Mutations in a minibinder designed against a Halothiobacillus diazotrophicus cupin

The target is a cupin type-2 domain-containing protein from Halothiobacillus diazotrophicus.

Target sequence: MPDRQSYLNHRMEAETIDHGNGIIERCLMVPERHAITHCRLTELVIEPDRIANWPEGATDSERIWHVIDGAGLMTRDTDQFAIVPGDVIHIARGIAHQVHSRGQRPLQLLCVTCPTGDQPAAPSASSPN

Starting minibinder sequence: NNSSGDIRTVDEAVDFILKNVGEDADRLREAIKEAADDDSSVSRRELLEYVLVLVDAVKDDGMGEERLRLALSFFSREQLELIGEVADRMQ

The predicted pose of the binder on its target:
């Protein structure tokens, strides 16, 4: 029987990694436990006033952050800007980034991490037959 | 002029920032920097530096009223009152 847990999860039941310093990460859909194969979906929760930092970026991956709740001050490479719920940020492979959780509620980020290997050449357009 | 030491709501903070960015953003920036320089609390200085980033976003990066309101909606009452201290310096 297919295991529903390979394609259905809930943040309250997700495997959780405690990174310390008020930073936790929930494994929402990850290849090690779920049916997903081409990327990872995690949730970062950063307590007020805490800083999460990736000084070398993600070596072999790009990331998209989607702010779900809370507010923060993000630094992406050398660019610093405020982030609020609804913001979406692309972080290219190897780009240093950091976020400082601001305000009274934890900063909650949905994080998509996708490998950035070589891509096959795009198929040539061809007439449908 | 209203005493900005009475900033207690998100709406009041939004109105203060938008008005002063429109009238004299350089004056507003200086007041924020002075408040931060005078404050011995690291957390209060860091909040004021964050407010400065919000001011610059409104002035230079196209942050609209709705996004500013949303950012400030996560401030505690005490954090909103800190914006009121900035306003007091501008009087």
């Amino acid at each position: 029987m297919p295991d529903r847990q390979s394609y259905l999860n809930h943040r309250m039941e997700a495997e959780t990694i405690d990174h310390g310093n008020g930073i936790i990460e929930r494994c929402l859909m990850v290849p090690e436990r779920h049916a997903i194969t081409h990327c990872r979906l995690t949730e970062l929760v950063i307590e007020p006033d805490r800083i999460a930092n990736w000084p070398e970026g993600a070596t072999d991956s790009e990331r998209i952050w989607h702010v779900i709740d809370g507010a923060g001050l993000m630094t992406r490479d050398t660019d610093q800007f405020a982030i609020v719920p609804g913001d979406v940020i692309h972080i290219a492979r190897g780009i240093a980034h950091q976020v400082h959780s601001r305000g009274q509620r934890p900063l909650q980020l949905l994080c998509v991490t996708c490998p950035t290997g070589d891509q096959p050449a795009a198929p040539s357009a061809s007439s449908p037959n | 002029n209203n005493s900005s030491g009475d900033i207690r709501t998100v709406d009041e903070a939004v109105d203060f920032i938008l008005k002063n960015v429109g009238e004299d953003a350089d004056r507003l920036r200086e007041a924020i920097k002075e408040a931060a320089d005078d404050d011995s609390s690291v957390s209060r200085r860091e909040l004021l530096e964050y407010v400065l980033v919000l001011v610059d976003a409104v002035k230079d990066d196209g942050m609209g009223e709705e996004r500013l309101r949303l950012a400030l909606s996560f401030f505690s009452r005490e954090q909103l009152e800190l914006i009121g201290e900035v306003a007091d310096r501008m009087q």

Every structure here is computed, and every binding outcome is inferred from those models rather than measured.

1. One would expect the S76T variant to bind the target about as tightly as the starting design. Binder Ser76 lies in the loop after helix 4, against target Gln104. Threonine keeps the hydroxyl and adds a methyl group, but finds no new partner. The starting design remains the current lead.

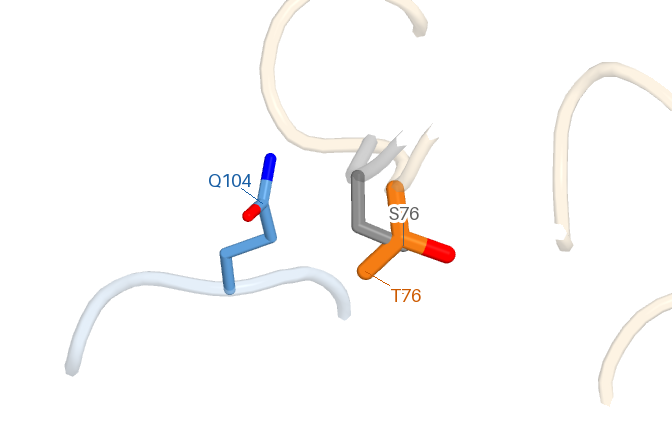
S76T beside target Gln104, with the old side chain gray, the new one orange and target residues blue, as in all close-ups. In every panel, a dashed line is a polar contact in that particular model; the text goes by what most predictions agree on, which may be fewer bonds.

2. For Y50F, the prediction is better binding than the current lead. Binder Tyr50, on helix 3, rests against target Leu73 and Arg102. Phenylalanine keeps these contacts and adds target Gly72 and Ala82, while binder Glu46 now meets target His100 and binder Phe74 meets target Asp69. Removing the hydroxyl probably lets the ring settle onto a largely nonpolar patch. Y50F is carried forward.

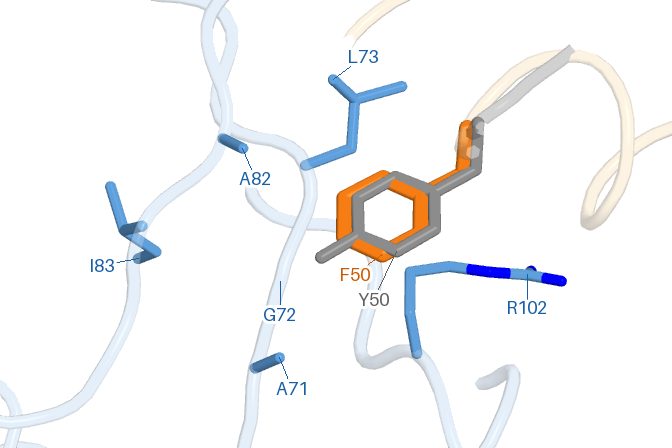
Y50F with target Gly72, Leu73, Ala82 and Arg102.

3. The variant combining L54Y, F74K and Q79H is predicted to underperform the current lead by a wide margin. In the lead, binder Leu54 (helix 3) only grazes target Ala82, and binder Gln79 (helix 5) only grazes target Gly103 and Gln104. Binder Phe74 (helix 4) is far more engaged, touching target Asp69, Gly70, Ala71, Pro85 and Arg105 and forming a backbone hydrogen bond with target Gln104. The variant yields no reliable complex. A lysine near target Arg105 could be repelled, but the loss cannot be assigned to any one mutation, and none is kept.

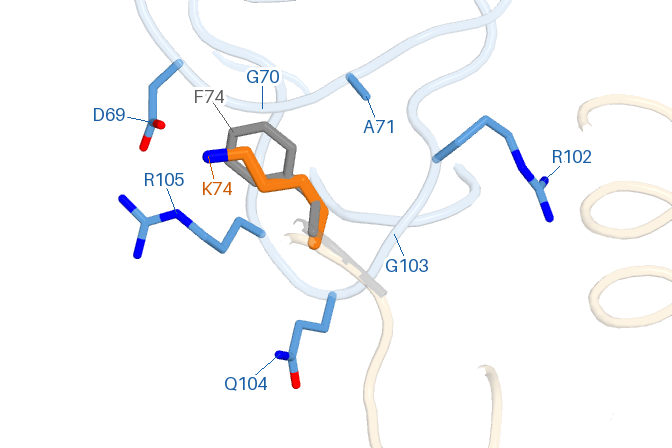
F74K, with the variant laid onto the earlier design's pose, near target Asp69, Gly70, Ala71 and Arg105.

4. Following F74I, the binder is expected to bind much less tightly than the current lead. The ring of binder Phe74 spreads across the target's Asp69 to Ala71 stretch, whereas isoleucine gives no dependable binding arrangement. Hydrophobicity alone seems insufficient here. Isoleucine is shorter and branches next to the backbone, which may cost reach or disturb the backbone hydrogen bond to target Gln104. Phe74 stays.

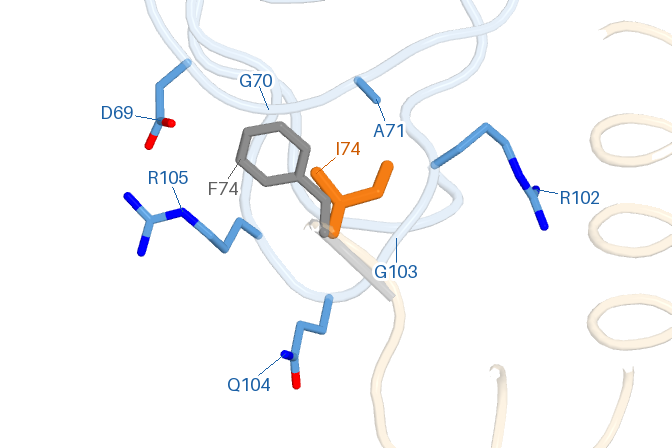
F74I, with the variant laid onto the earlier design's pose, near target Asp69, Gly70, Ala71, Gln104 and Arg105.

5. Setting F50H against the current lead, predicted binding gives a large advantage to the lead. Binder Phe50 covers target Gly72, Leu73, Ala82 and Arg102, but with histidine the binder cannot be placed with any certainty. The imidazole ring is smaller and more polar, and its nitrogens probably lack partners on this patch. The mutation is dropped.

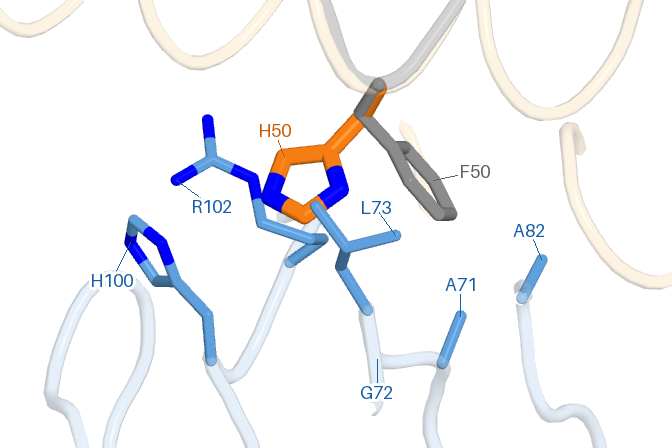
F50H, with the variant laid onto the earlier design's pose, among target Gly72, Leu73, Ala82 and Arg102.

6. One would expect the R67D variant to bind far more weakly than the current lead. Binder Arg67, on helix 4, forms a salt bridge with target Asp87, and the variant has no convincing docked structure. Reversing the charge removes that attraction and probably sets one carboxylate against another. Arg67 is retained.

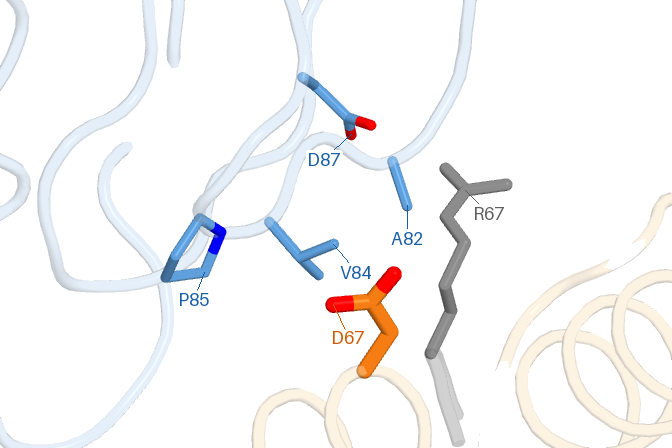
R67D with target Val84, Pro85 and Asp87.

7. For E46F, the computed verdict is much worse binding than the current lead. Binder Glu46, on helix 3, lies against target His100 and forms a salt bridge with target Arg102 in the starting design. With phenylalanine, no trustworthy complex emerges. A bulky, uncharged ring plausibly suits this polar, basic spot less well than a flexible acid. Glu46 stays.

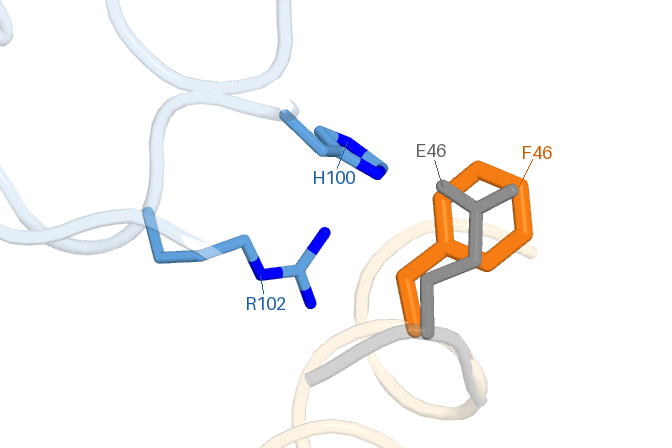
E46F beside target His100 and Arg102.

8. The L70F variant's modelled binding falls far short of the current lead's. Binder Leu70, on helix 4, nestles against target Val84 and Pro85, whereas phenylalanine leaves the binder's position uncertain. Both side chains are nonpolar, so the likely difficulty is the size and rigid shape of the ring. The mutation is not kept.

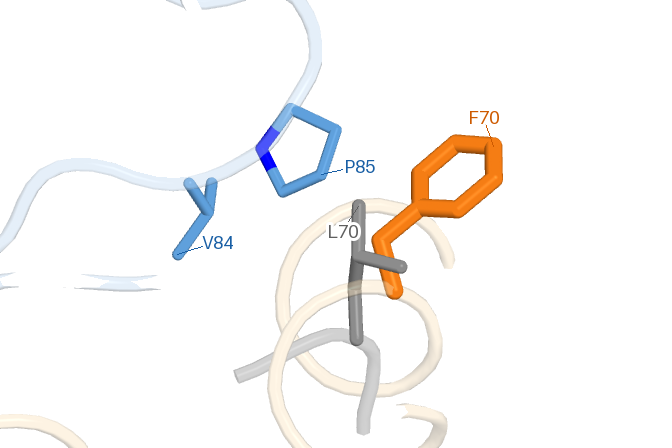
L70F beside target Val84 and Pro85.

9. With L47W, the binder is predicted to bind about as tightly as the current lead. Binder Leu47, on helix 3, makes only glancing contact with target Arg102. Tryptophan leans on target Arg102 and Gly103, but binder Glu46 loses its contact with target His100. The gain and loss may cancel, so the added bulk brings no apparent benefit. The lead is unchanged.

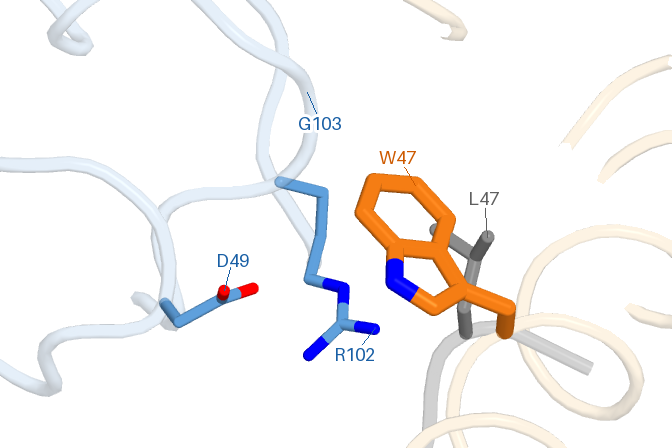
L47W near target Asp49, Arg102 and Gly103.

10. Between F50V and the current lead, predicted binding strongly favors the lead. Valine removes the binder ring that spans target Gly72, Leu73, Ala82 and Arg102, and no well-defined complex results. Although nonpolar, valine is probably too short to cover this patch from helix 3. Phe50 is retained.

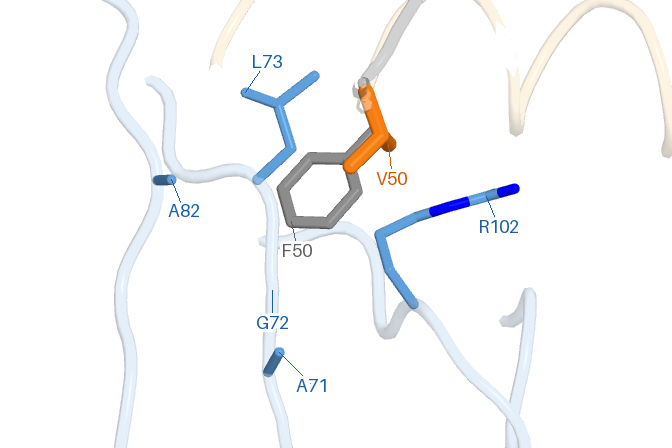
F50V, with the variant laid onto the earlier design's pose, among target Gly72, Leu73, Ala82 and Arg102.

11. One would expect the F74Q variant to bind more tightly than the current lead. Like phenylalanine, binder Gln74 touches target Gly70, Ala71 and Pro85 and keeps the backbone hydrogen bond with target Gln104. It gives up target Asp69, but now hydrogen-bonds to the backbone of target Gly70 and to target Arg105. Elsewhere, binder Phe50 reaches target Ala71, binder Arg67 reaches target Val84, and binder Gln79 hydrogen-bonds to the backbone of target Gln104, while binder Glu46 leaves target His100. Glutamine appears to supply the reach that isoleucine lacks, along with an amide that satisfies polar groups the ring could only cover. F74Q is carried forward.

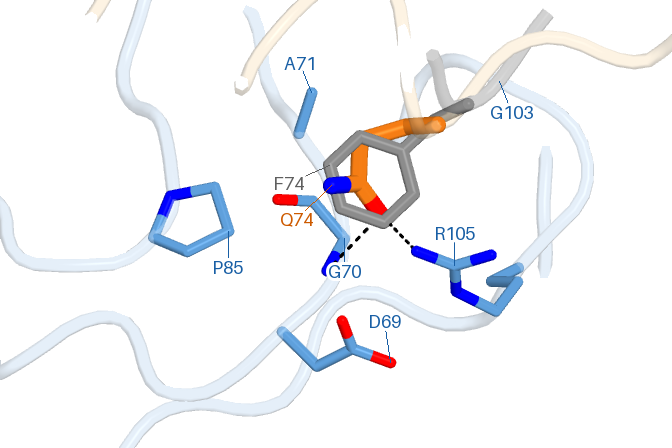
F74Q with target Gly70, Ala71, Pro85 and Arg105.

12. For E46S, the prediction is worse binding than the current lead. In this lead, binder Glu46 forms a salt bridge with target Arg102. Serine, short and neutral, merely brushes target His100 and Arg102. Together with E46F, this suggests that the position benefits from a negative charge able to reach the arginine. Glu46 stays.

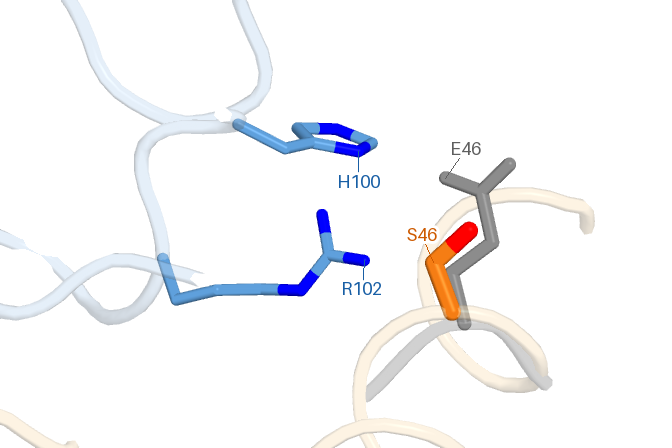
E46S beside target His100 and Arg102.

13. The R67A variant is predicted to bind far less well than the current lead. Binder Arg67 lies along target Val84 and pairs with target Asp87, whereas alanine retains only a faint contact with the valine. Unlike R67D, this mutation introduces no opposing charge, so the arginine's own interactions appear to be important. It is retained.

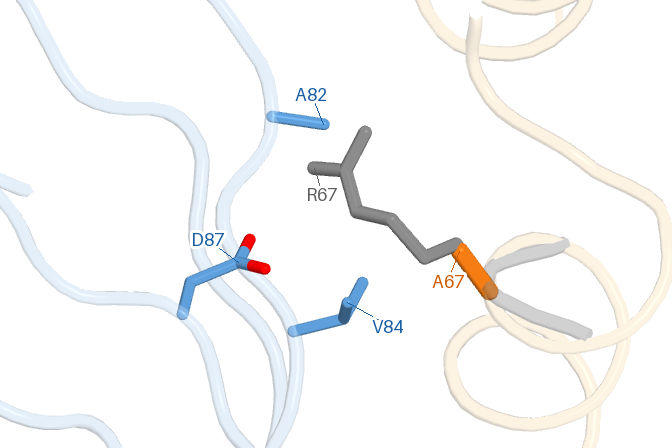
R67A with target Ala82, Val84 and Asp87.

14. Following V10A, S43K and E49F together, the binder is expected to bind more tightly than the current lead. Binder position 10, on helix 1, has no persistent target contact before or after. On helix 3, binder Ser43 only skims target Arg102, while its replacement, Lys43, forms a salt bridge with target Asp49. Binder Glu49 has no stable partner on the target, but Phe49 lies against target Leu73 and Gln80, extending the nonpolar face beside binder Phe50. Meanwhile, binder Gln74 loses its contact with target Pro85, and binder Gln79 its hydrogen bond to target Gln104. The new salt bridge and ring contacts are both plausible contributors, but no variant separates the three mutations. All are carried forward.

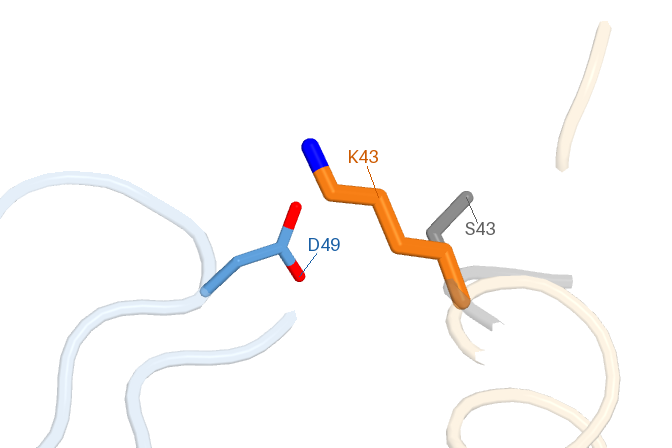
S43K beside target Asp49.

15. Comparing F50Q with the current lead, the computed advantage lies heavily with the lead. Binder Phe50 now contacts target Ala71, Gly72, Leu73, Ala82 and Arg102, and glutamine there gives no credible bound structure. The exchange that helps at binder position 74 thus does not transfer, probably because this patch calls for a broad nonpolar face more than for hydrogen bonds. Phe50 stays.

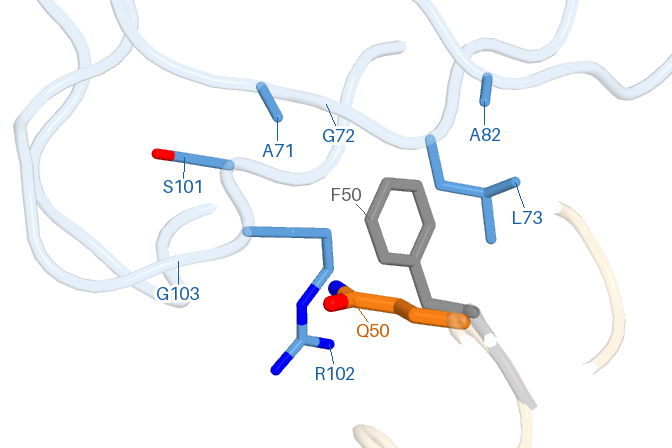
F50Q, with the variant laid onto the earlier design's pose, among target Ala71, Gly72, Leu73, Ala82 and Arg102.

16. One would expect the L47D variant to bind much more tightly than the current lead. Where binder Leu47 hardly meets target Arg102, aspartate forms a salt bridge with it. Binder Lys43 also presses against target Asp49, and binder Gln79 trades its contact with target Gly103 for a hydrogen bond to the backbone of target Arg102. Like charges come close too: binder Asp47 is near target Asp49, and binder Lys43 near target Arg102. Each of these residues also has an oppositely charged partner, so attraction plausibly outweighs repulsion. Given the neutral result for tryptophan, charge seems to matter more than bulk here. L47D is carried forward.

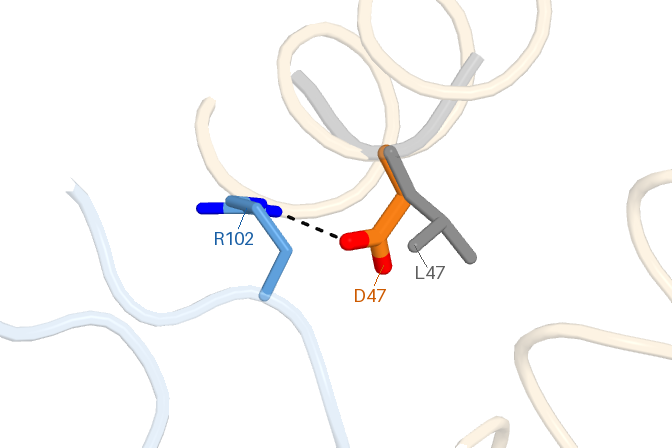
L47D beside target Arg102.

17. For L70F, now made in this newer background, the computed verdict is worse binding than the current lead. Binder Phe70 touches target Val84 just as leucine does. Binder Ala71 also gains contact with that valine, and binder Gln74 hydrogen-bonds to target Asp69, so the contacts do not explain the decline. The penalty is milder than in design 8, perhaps because the rest of the interface now holds the binder in place. Leu70 is retained.

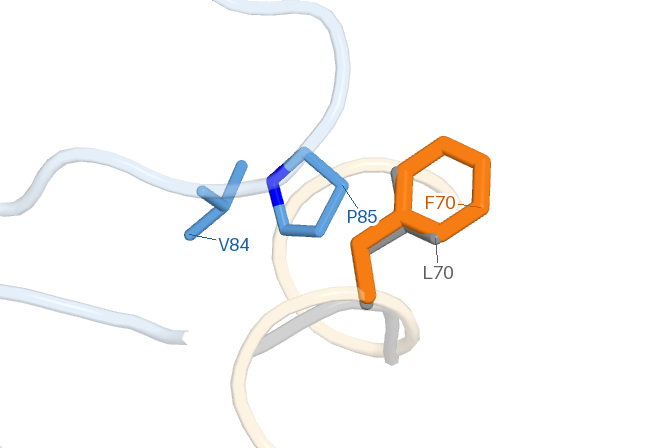
L70F with target Val84 and Pro85.

18. The L70W variant's predicted binding is weaker than the current lead's. Binder Leu70 touches target Val84, while tryptophan reaches both target Val84 and Pro85, and binder Ala71 again meets the valine. The added contacts do not account for the loss, although the phenylalanine results likewise suggest that an aromatic ring fits less comfortably than leucine. The mutation is dropped.

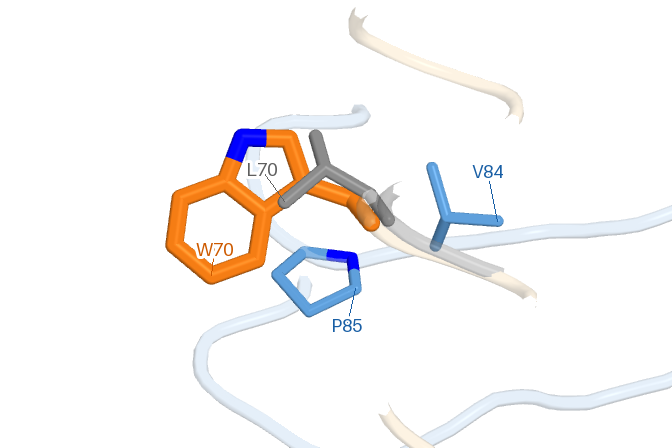
L70W with target Val84 and Pro85.

19. With D47E, F50H and Q79N together, the binder is expected to bind far less tightly than the current lead. It also adopts a different pose. Binder Glu47 pairs with target Arg105 in place of Arg102. Binder His50 also lies against target Arg105, away from the Ala71 to Leu73 patch that phenylalanine covers. Binder Asn79 has no lasting contact to replace the hydrogen bond from Gln79 to the backbone of target Arg102. F50H is a likely contributor, since it is damaging alone in design 5, but the effects of the other two mutations are unresolved. None is kept.

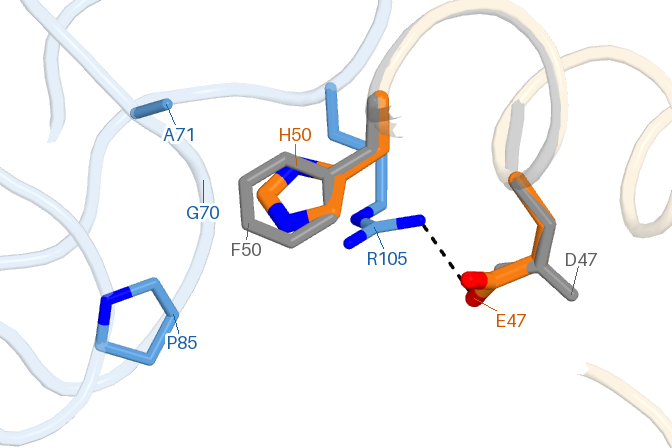
F50H and D47E, with the old binder laid onto the new pose, near target Gly70, Ala71, Pro85 and Arg105.

The best design overall is design 16, which carries V10A, S43K, L47D, E49F, Y50F and F74Q. It is predicted to bind far better than the starting design, and its interface is modelled with confidence.

Final sequence: NNSSGDIRTADEAVDFILKNVGEDADRLREAIKEAADDDSSVKRREDLFFVLVLVDAVKDDGMGEERLRLALSQFSREQLELIGEVADRMQ

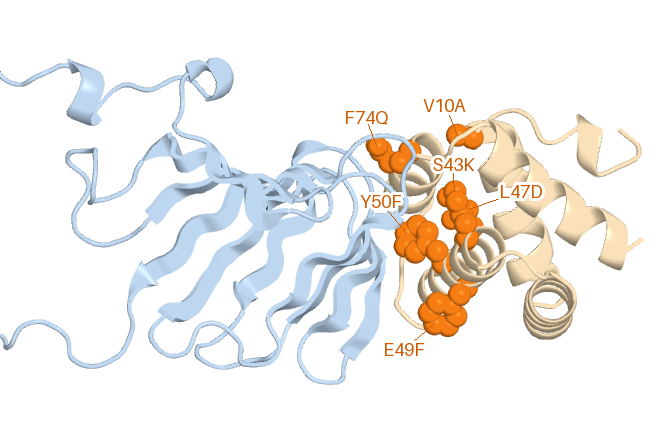
The whole final complex, with the target pale blue, the binder pale orange and the side chains that differ from the start as orange spheres.

The predictions favor a binder that covers the target's nonpolar patch around Ala71, Gly72, Leu73 and Ala82 with phenylalanine at position 50. Binder Val53 lies alongside, on target Leu73 and Phe81, as does binder Phe49, on target Leu73 and Gln80. Around this core, they favor matched charges: binder Glu46 and Asp47 for target Arg102, and binder Arg67 for target Asp87. Binder Lys43 pairs with target Asp49, although it and Phe49 are supported only as part of a combined change. On helix 4, leucine is preferred at position 70 against target Val84, and glutamine at position 74 for hydrogen bonds to target Gly70 and Arg105. The models argue against smaller or more polar residues at binder position 50, loss of the charge at 46 or 67, aromatic rings at 70 and isoleucine at 74.